A phenylalanine on a strand of the DUF7868 domain-containing protein from Burkholderiales lay within the site addressed by this 63-residue helical minibinder. All structures here were computed models of the two proteins together, and every binding outcome was predicted from them rather than measured.

The target sequence, possibly one domain of the protein: MTDSTNATGPGRSLRVIAASDAPILVQRDGVAVPLRIDRAAVVALASEQAAHAGDGSLFRFYLMLERVRGTHDATVLQAFLRTQGATQAGHSQDTYLASVGLFGLRRASADDAGEGLLYYLDVTSHAALLQGAIALAEAHLRVSIRPRQALPGGVAIDIGRISICVEHVDA

The starting binder: PTREELERLIEEIDEANVEYRREVKRVRREFGDDYAAVVRAEARLNREFVRRYDEIMRQLDAL

Here is the predicted structure of the unmutated complex.
Amino acid sequence: MTDSTNATGPGRSLRVIAASDAPILVQRDGVAVPLRIDRAAVVALASEQAAHAGDGSLFRFYLMLERVRGTHDATVLQAFLRTQGATQAGHSQDTYLASVGLFGLRRASADDAGEGLLYYLDVTSHAALLQGAIALAEAHLRVSIRPRQALPGGVAIDIGRISICVEHVDA
Amino acid sequence: PTREELERLIEEIDEANVEYRREVKRVRREFGDDYAAVVRAEARLNREFVRRYDEIMRQLDAL
Repeated sequence: MTDSTNATGPGRSLRVIAASDAPILVQRDGVAVPLRIDRAAVVALASEQAAHAGDGSLFRFYLMLERVRGTHDATVLQAFLRTQGATQAGHSQDTYLASVGLFGLRRASADDAGEGLLYYLDVTSHAALLQGAIALAEAHLRVSIRPRQALPGGVAIDIGRISICVEHVDA
Repeated sequence: PTREELERLIEEIDEANVEYRREVKRVRREFGDDYAAVVRAEARLNREFVRRYDEIMRQLDAL
């Protein structure tokens, strides 16, 4: 496991608090993805939030999709948080987080370098929900990634890594 | 649906994909090393393009 306090990106780091640890393939109606929680990063975030309480600071939360590849442009993906209800197993709840359009994906994916694209979903409006779910989880936060329209047979979207990242924004 | 209407909507989708890549590059040049500003601008840009795409798809569904 490499340094979990940094995210891939230009110029500055984001704090990664949860991330997938295997490549993801999105087909047909979507996929459920376990994000391994980095408890040390979560504790560090909580400390940082406490240290800046009331000073006008903001904490922005992102769901980051790294190394995205596919053969179709303009697919819209929706992200949901999956939680278990207080009741028995089999009672789960998906809460919509955000959507992202995979514009420009086809041409970028044809590049033999295989780098793929990076997409961001701003999920700050769900920060309390996400932090609460992380606090209750044992090891993984579960996220569902669903294309808004079911993908045709034989079409898939590859995602190298999905992560939840937090940016501290000074007032 | 007329052939012209269908062709126009398909062209609009292609234009949106090309324009999106150009706009992302512009945002990254404009904000440079200010990673937070780049992320915020790209997220907003993406939402704008999703709205544009949704309008195109609504028109296609009406054909």

That phenylalanine, Phe103, met Tyr20 from the binder's first helix and Phe49, Val50 and Tyr53 from its second. The second helix also crossed the target's Tyr62 and Tyr120. Each trial was compared with its parent, the best design up to that point.

The first trial swapped Asn17 to Gln and Tyr35 to Glu, and predicted affinity rose. In the first helix, Gln17 kept the contact with the target's Asp73 and the hydrogen bond to the Gly104 backbone, while its longer side chain also reached Ala74 and Phe103. In the second, Glu35 stayed against target Leu14 but gave up the tyrosine's contacts with Gly9 and Pro10 and its hydrogen bond to Tyr120. The glutamine's reach may have helped, though neither swap was tested alone. Both were carried forward.

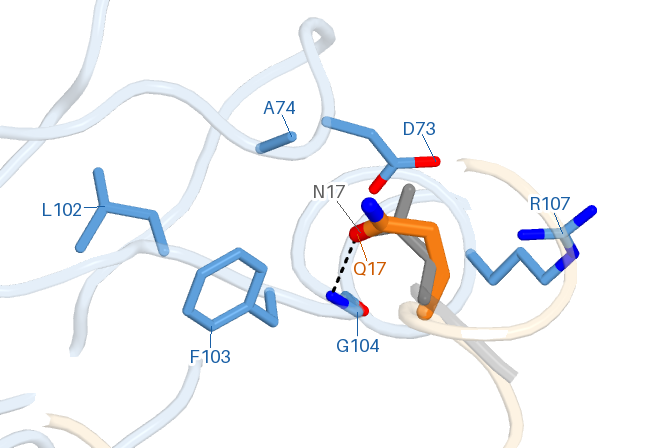
Asn17 to Gln near target Asp73, Ala74, Phe103 and Gly104, with the old side chain gray, the new one orange and target residues blue. These views use one predicted model apiece and draw its polar contacts as dashes; the discussion ignores those that don't recur across predictions.

Gln17 to Val with Glu42 to His was predicted to weaken binding sharply, leaving no reliable model of the complex. Valine had no amide to bond with the target's Gly104 backbone, and a histidine ring may have fitted poorly where Glu42, in the second helix, had rested on target Tyr120.

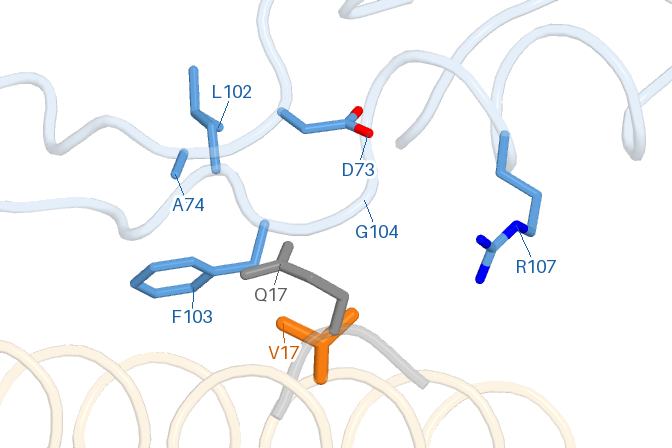
Gln17 to Val beside target Asp73, Phe103 and Gly104.

With Glu42 to Gln and Asp54 to Ser, predicted affinity fell steeply, and the binder's placement became uncertain. Glutamine preserved the side chain's size beside target Tyr120, whereas serine could not replace the salt bridge from Asp54 to the target's loop residue Arg148, a plausible source of the loss.

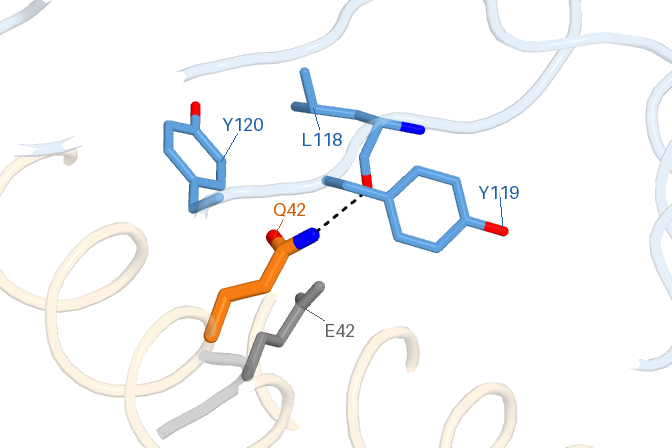
Glu42 to Gln beside target Leu118, Tyr119 and Tyr120.

Three second-helix swaps, Ala36 to His, Glu42 to Phe and Tyr53 to Ile, brought a large predicted loss. The first two added rings beside the target's Glu167 and Tyr120, and the third removed one that had covered Ala74, Val76 and Phe103. Without a trustworthy complex, crowding could not be told apart from lost packing.

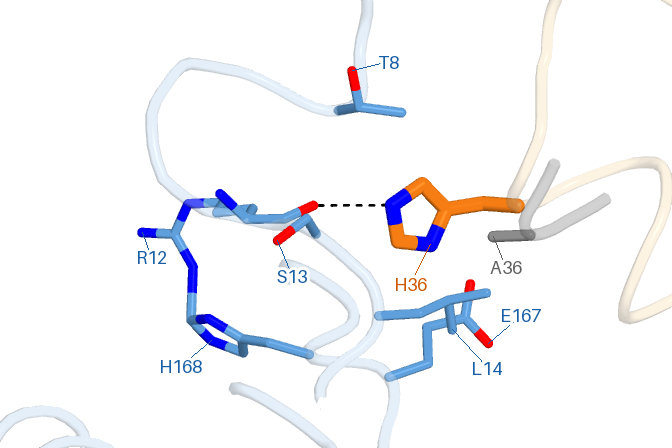
Ala36 to His near target Arg12, Leu14 and Glu167.

The modelled interaction also became far weaker with Arg40 to Glu and Glu42 to Leu, and no dependable binding mode emerged. Arg40 had formed a salt bridge with target Glu167, so reversing its charge probably turned attraction into repulsion. Leucine meanwhile removed the polar group beside target Tyr120.

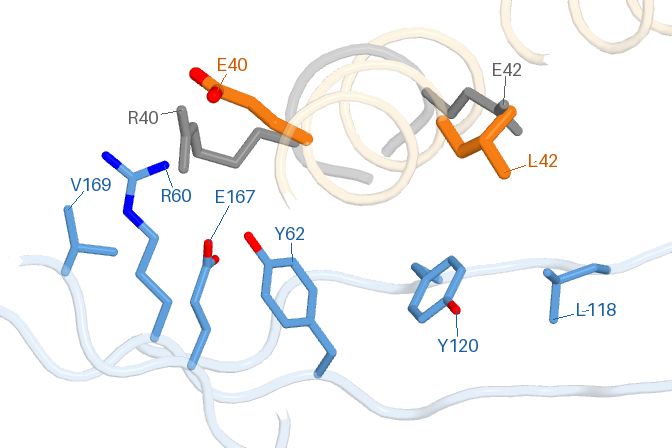
Arg40 to Glu and Glu42 to Leu, with target Arg60, Tyr120 and Glu167.

A variant carrying Gln17 to Ile and Phe49 to Val was expected to be a much weaker binder, and could not be placed with confidence. Both original residues had touched target Phe103, one from each helix. Their branched replacements offered neither a side-chain hydrogen bond nor a broad aromatic face, suggesting that hydrophobicity alone was not enough.

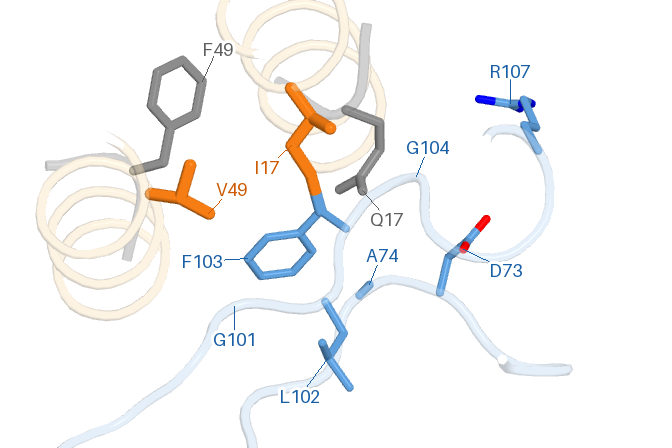
Gln17 to Ile and Phe49 to Val around target Phe103 and Gly104.

Asp14 to Ala together with Ala36 to Pro lowered predicted affinity greatly. In the parent, Asp14 in the first helix had only grazed target Arg107, and Ala36 had leaned on Glu167. The variant gave no credible complex, and those modest contacts did not explain so large a change.

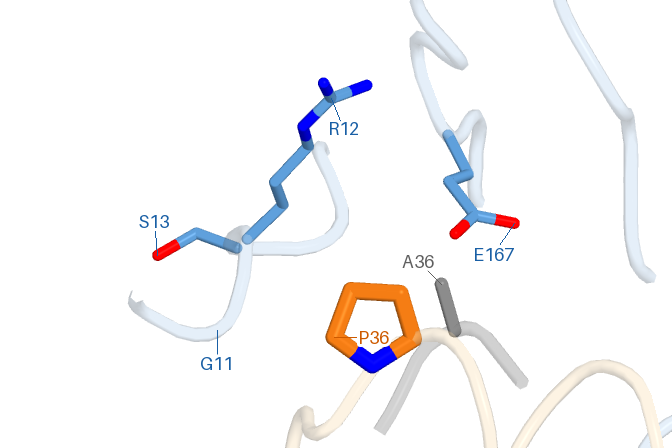
Ala36 to Pro near target Arg12, Ser13 and Glu167.

Next came Tyr20 to Leu and Tyr53 to Phe, with a heavy predicted loss and no settled position on the target. Both tyrosines had lain against the target's Phe103. Position 53 lost only a hydroxyl, while position 20 lost its whole ring, but either could have contributed.

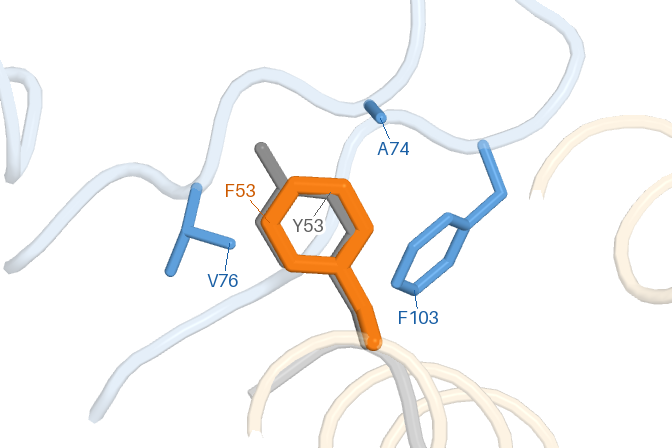
Tyr53 to Phe, laid onto the earlier design's pose, with target Ala74, Val76 and Phe103.

Swapping Val39 to Trp and Val50 to Met made the modelled interaction much weaker and its geometry unreliable. Val39 had sat among the target's Leu14, Tyr62 and Tyr120, where an indole probably lacked room. Methionine put a longer, more flexible chain where Val50 had met Phe103.

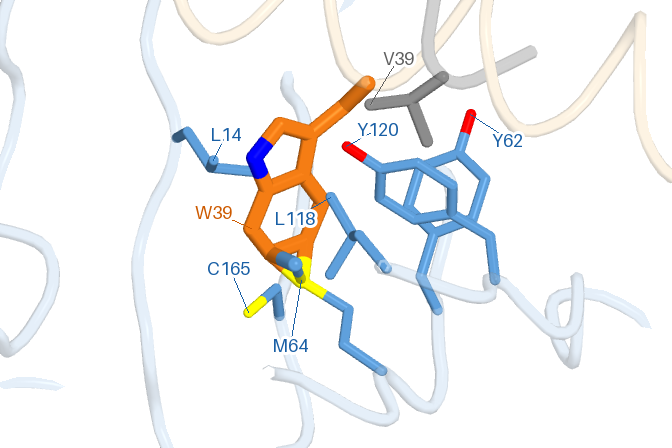
Val39 to Trp among target Leu14, Tyr62 and Tyr120.

Val39 to Ala, Glu42 to Gln and Met57 to Glu were together predicted to strengthen binding, and all three entered the parent. Ala39 let go of target Leu14 but kept Tyr62 and Tyr120. Gln42 stayed on Tyr120 and added a hydrogen bond to the Leu118 backbone, its amide supplying a donor that glutamate lacked. Glu57 formed a salt bridge with target Arg148, where methionine had made no lasting contact.

Elsewhere, binder Tyr20 reached Tyr119, Arg40 packed against Glu167 and Asn46 bonded to the Ser99 backbone, while Arg21 left target Leu117 and Val50 left Phe103. Gln42 was evidently acceptable in this setting, which pointed toward Ser54 as the trouble in the earlier pairing.

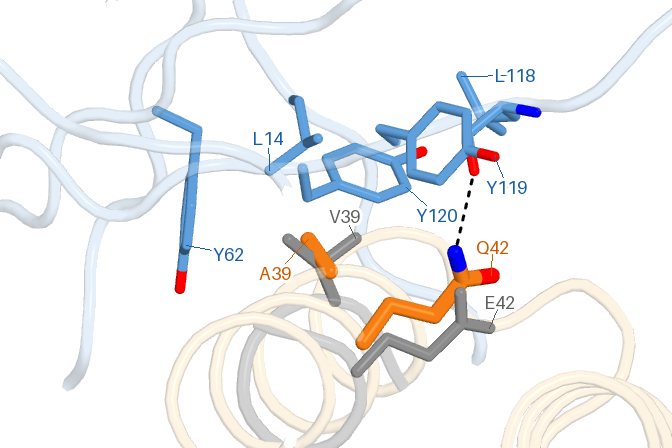
Val39 to Ala and Glu42 to Gln, with target Tyr62, Leu118 and Tyr120.

On this parent, Ala39 to Val, Arg40 to Tyr and Gln42 to Val caused a steep fall in predicted affinity, with no convincing arrangement of the two chains. Tyrosine could not keep the salt bridge to target Glu167, nor Val42 the hydrogen bond to Leu118, so the restored Val39 was hard to judge.

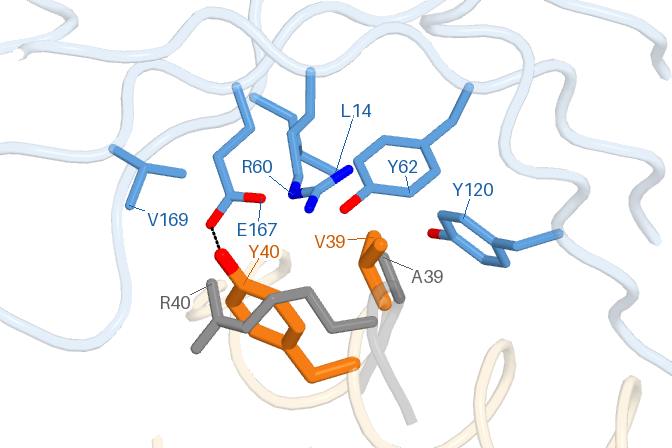
Arg40 to Tyr and Ala39 to Val near target Tyr62, Tyr120 and Glu167.

Tyr20 to Leu, Arg28 to Lys and Ala39 to Leu were predicted to weaken binding severely, and the complex was again unresolved. Arg28 had merely brushed target Leu118 from the first helix. The likelier causes were removing the Tyr20 ring from target Phe103 and Tyr119, and pushing a larger side chain toward Tyr62 and Tyr120.

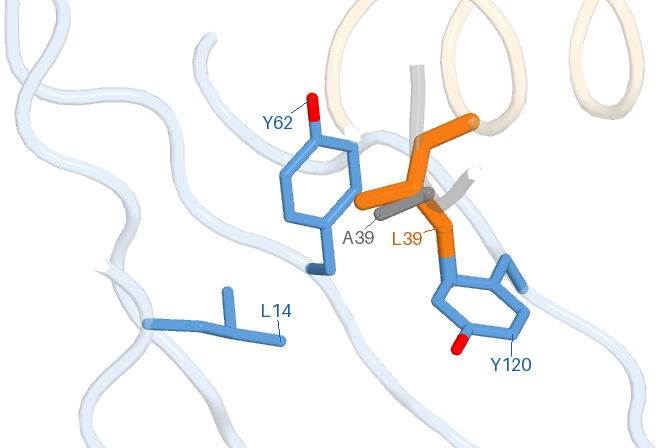
Ala39 to Leu beside target Leu14, Tyr62 and Tyr120.

With Ala43 to Met and Phe49 to Tyr, both in the second helix, the modelled interaction got weaker. Met43 added target Leu121 to the alanine's contacts with Tyr62, Tyr120 and Asp122, and Tyr49 remained on Phe103. Binder Asn46 and Val50 gained packing on Gly101 and Phe103, but Tyr20, Ala39 and Arg40 lost theirs on Tyr119, Tyr62 and Glu167, respectively. Methionine may have propped the helix away from the strands, although the new hydroxyl could also have mattered.

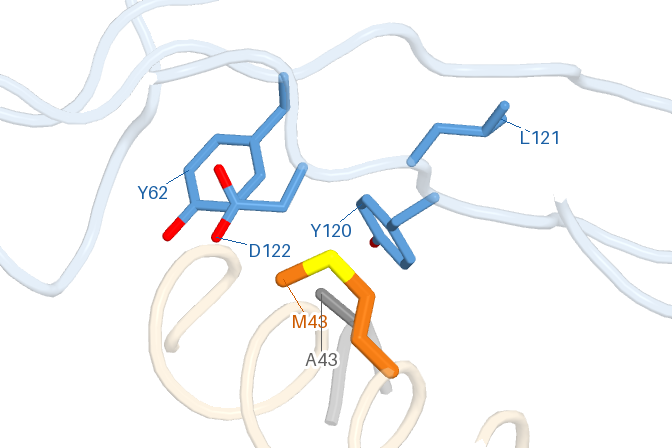
Ala43 to Met with target Tyr62, Tyr120, Leu121 and Asp122.

Ala16 to Leu with Ala36 to Pro gave a predicted gain, and both swaps were kept. Leu16 extended from the first helix to target Phe103, which alanine had not steadily reached. Pro36 retained the Glu167 contact and added Arg12 and Leu14. Binder Gln17 also gained packing and a backbone hydrogen bond at Ala74, and Val50 returned to Phe103 while leaving Ser99. Proline was probably tolerated because it sat near the start of its helix. Its earlier poor showing may therefore have reflected the accompanying Ala14 or the different parent.

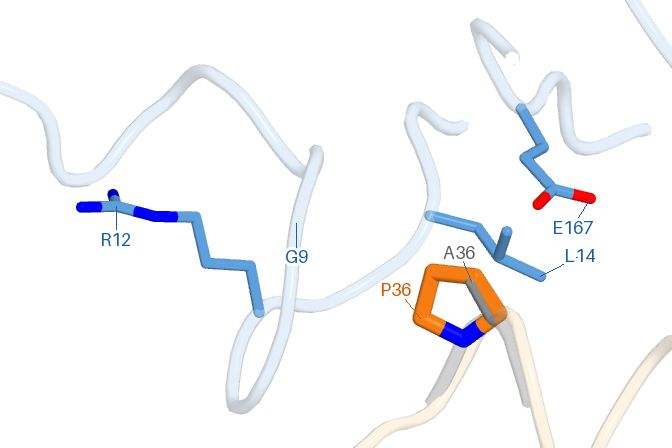
Ala36 to Pro beside target Arg12, Leu14 and Glu167.

Asp14 to Glu, Glu30 to Arg and Arg47 to Glu left predicted affinity about level, so the parent stayed. Glu14 reached target Arg107 to form a salt bridge, Glu47 only skimmed Asp122, and position 30 remained out of steady contact. An added ion pair thus brought no net benefit, perhaps because water competed for both charges.

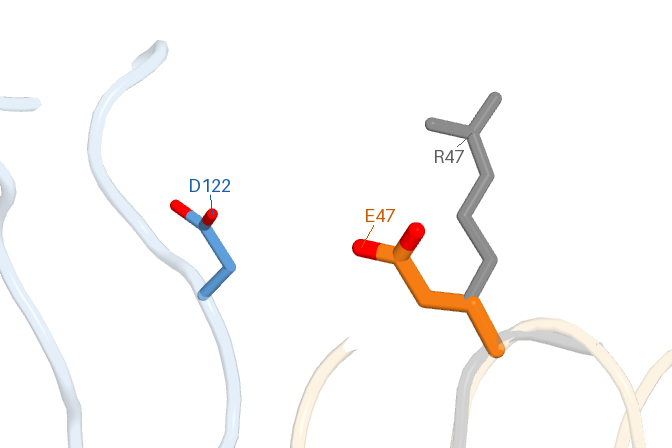
Arg47 to Glu near target Asp122.

Ile10 to Glu and Glu30 to Arg made little difference to predicted binding and were not retained. Neither first-helix position engaged the target consistently, before or after the swap.

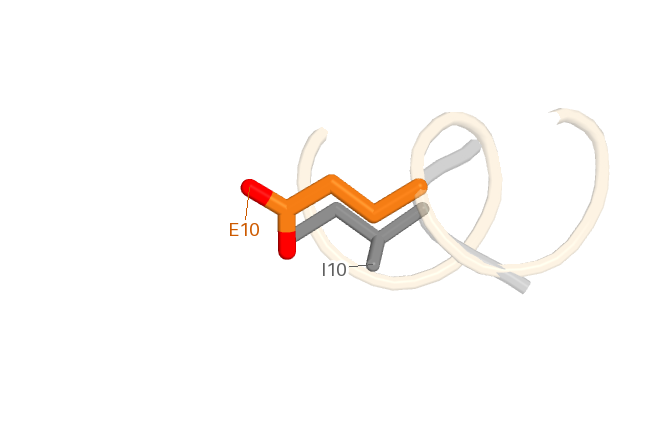
Ile10 to Glu, with no target residue close enough to be drawn.

The design with Glu35 to Phe, Pro36 to Ala and Ala39 to Val was expected to be a weaker binder. In this parent, Glu35 had a hydrogen bond to target Tyr120, which phenylalanine lost while staying on Leu14. Ala36 kept only Glu167, and Val39 touched the same two tyrosines as alanine had. Farther along, binder Ala43 lost Asp122 and Asn46 its bond to the Ser99 backbone, suggesting that the helix sat less snugly.

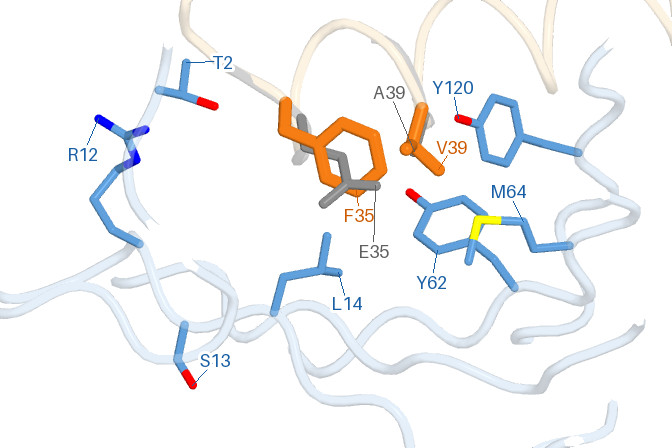
Glu35 to Phe and Ala39 to Val near target Leu14, Tyr62 and Tyr120.

Predicted affinity fell with Arg21 to Tyr, Arg28 to Trp and Tyr53 to Phe. In the first helix, Tyr21 traded target Gly104 for Arg107, Ala108 and Leu117, and Trp28 settled against Leu118. Phe53 preserved the ring's packing but lost the hydrogen bond to the target's Ala74 backbone. Both trials that removed this hydroxyl fared worse, which hinted at its value without isolating it.

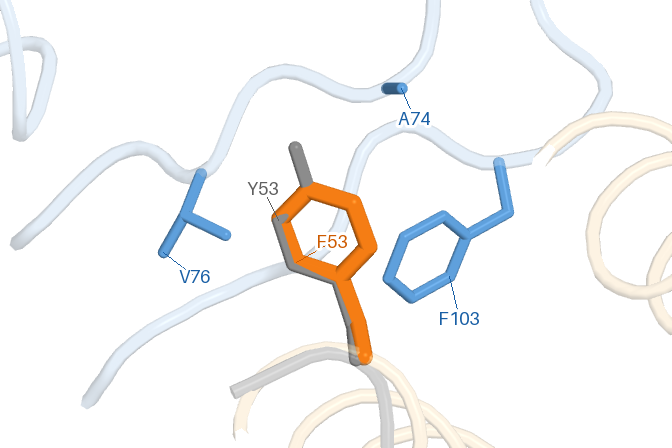
Tyr53 to Phe against target Ala74, Val76 and Phe103.

After Arg47 to Glu and Leu60 to Ile, the modelled interaction was essentially unchanged, and the parent stood. Neither original second-helix residue had held a steady contact, nor did Ile60. Glu47 brought a like charge near target Asp122 at no evident cost.

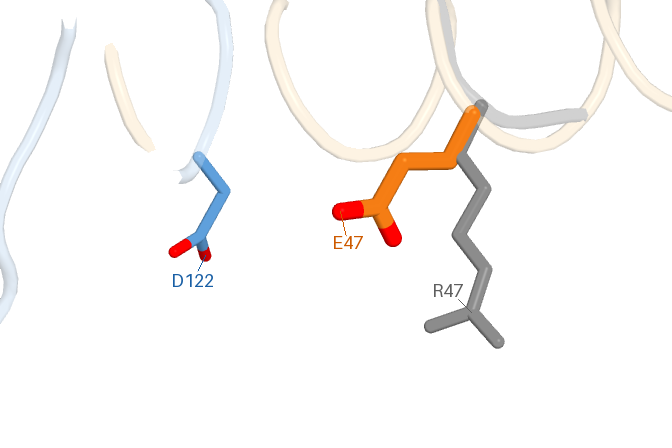
Arg47 to Glu alongside target Asp122.

The best design therefore combined Ala16 to Leu, Asn17 to Gln, Tyr35 to Glu, Ala36 to Pro, Val39 to Ala, Glu42 to Gln and Met57 to Glu. It was expected to be a far stronger binder than the start, and its interface was modelled with confidence.

Its sequence: PTREELERLIEEIDELQVEYRREVKRVRREFGDDEPAVARAQARLNREFVRRYDEIERQLDAL

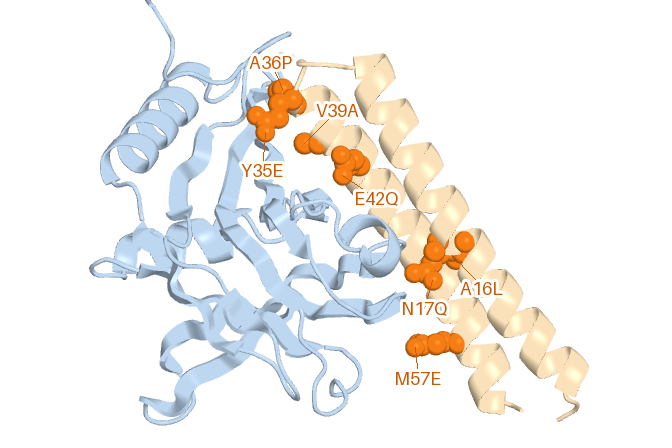
The whole final complex, with the target pale blue, the binder pale orange and side chains that differ from the start as orange spheres.

Overall, the predictions favored a hydrophobic, largely aromatic cup around target Phe103, built from binder Leu16, Tyr20, Phe49, Val50 and Tyr53. They also favored polar groups that could reach the target's backbone: Gln17 to Ala74 and Gly104, Gln42 to Leu118, Asn46 to Ser99 and Gly101, and the Tyr53 hydroxyl to Ala74. Over the target's Tyr62 and Tyr120, the preferred binder had small alanines at 39 and 43, with Glu35 bonding to Tyr120 and Pro36 tucked against the nearby loop. Complementary charges flanked this surface, binder Arg40 pairing with Glu167, and Asp54 and Glu57 with Arg148.

Because swaps always came in groups, each preference remained an inference. With that caution, the models argued against bulk at binder positions 39 and 43, aliphatic replacements for the rings around Phe103, nonpolar residues at 17 and 42, and loss of the salt bridges at 40 and 54.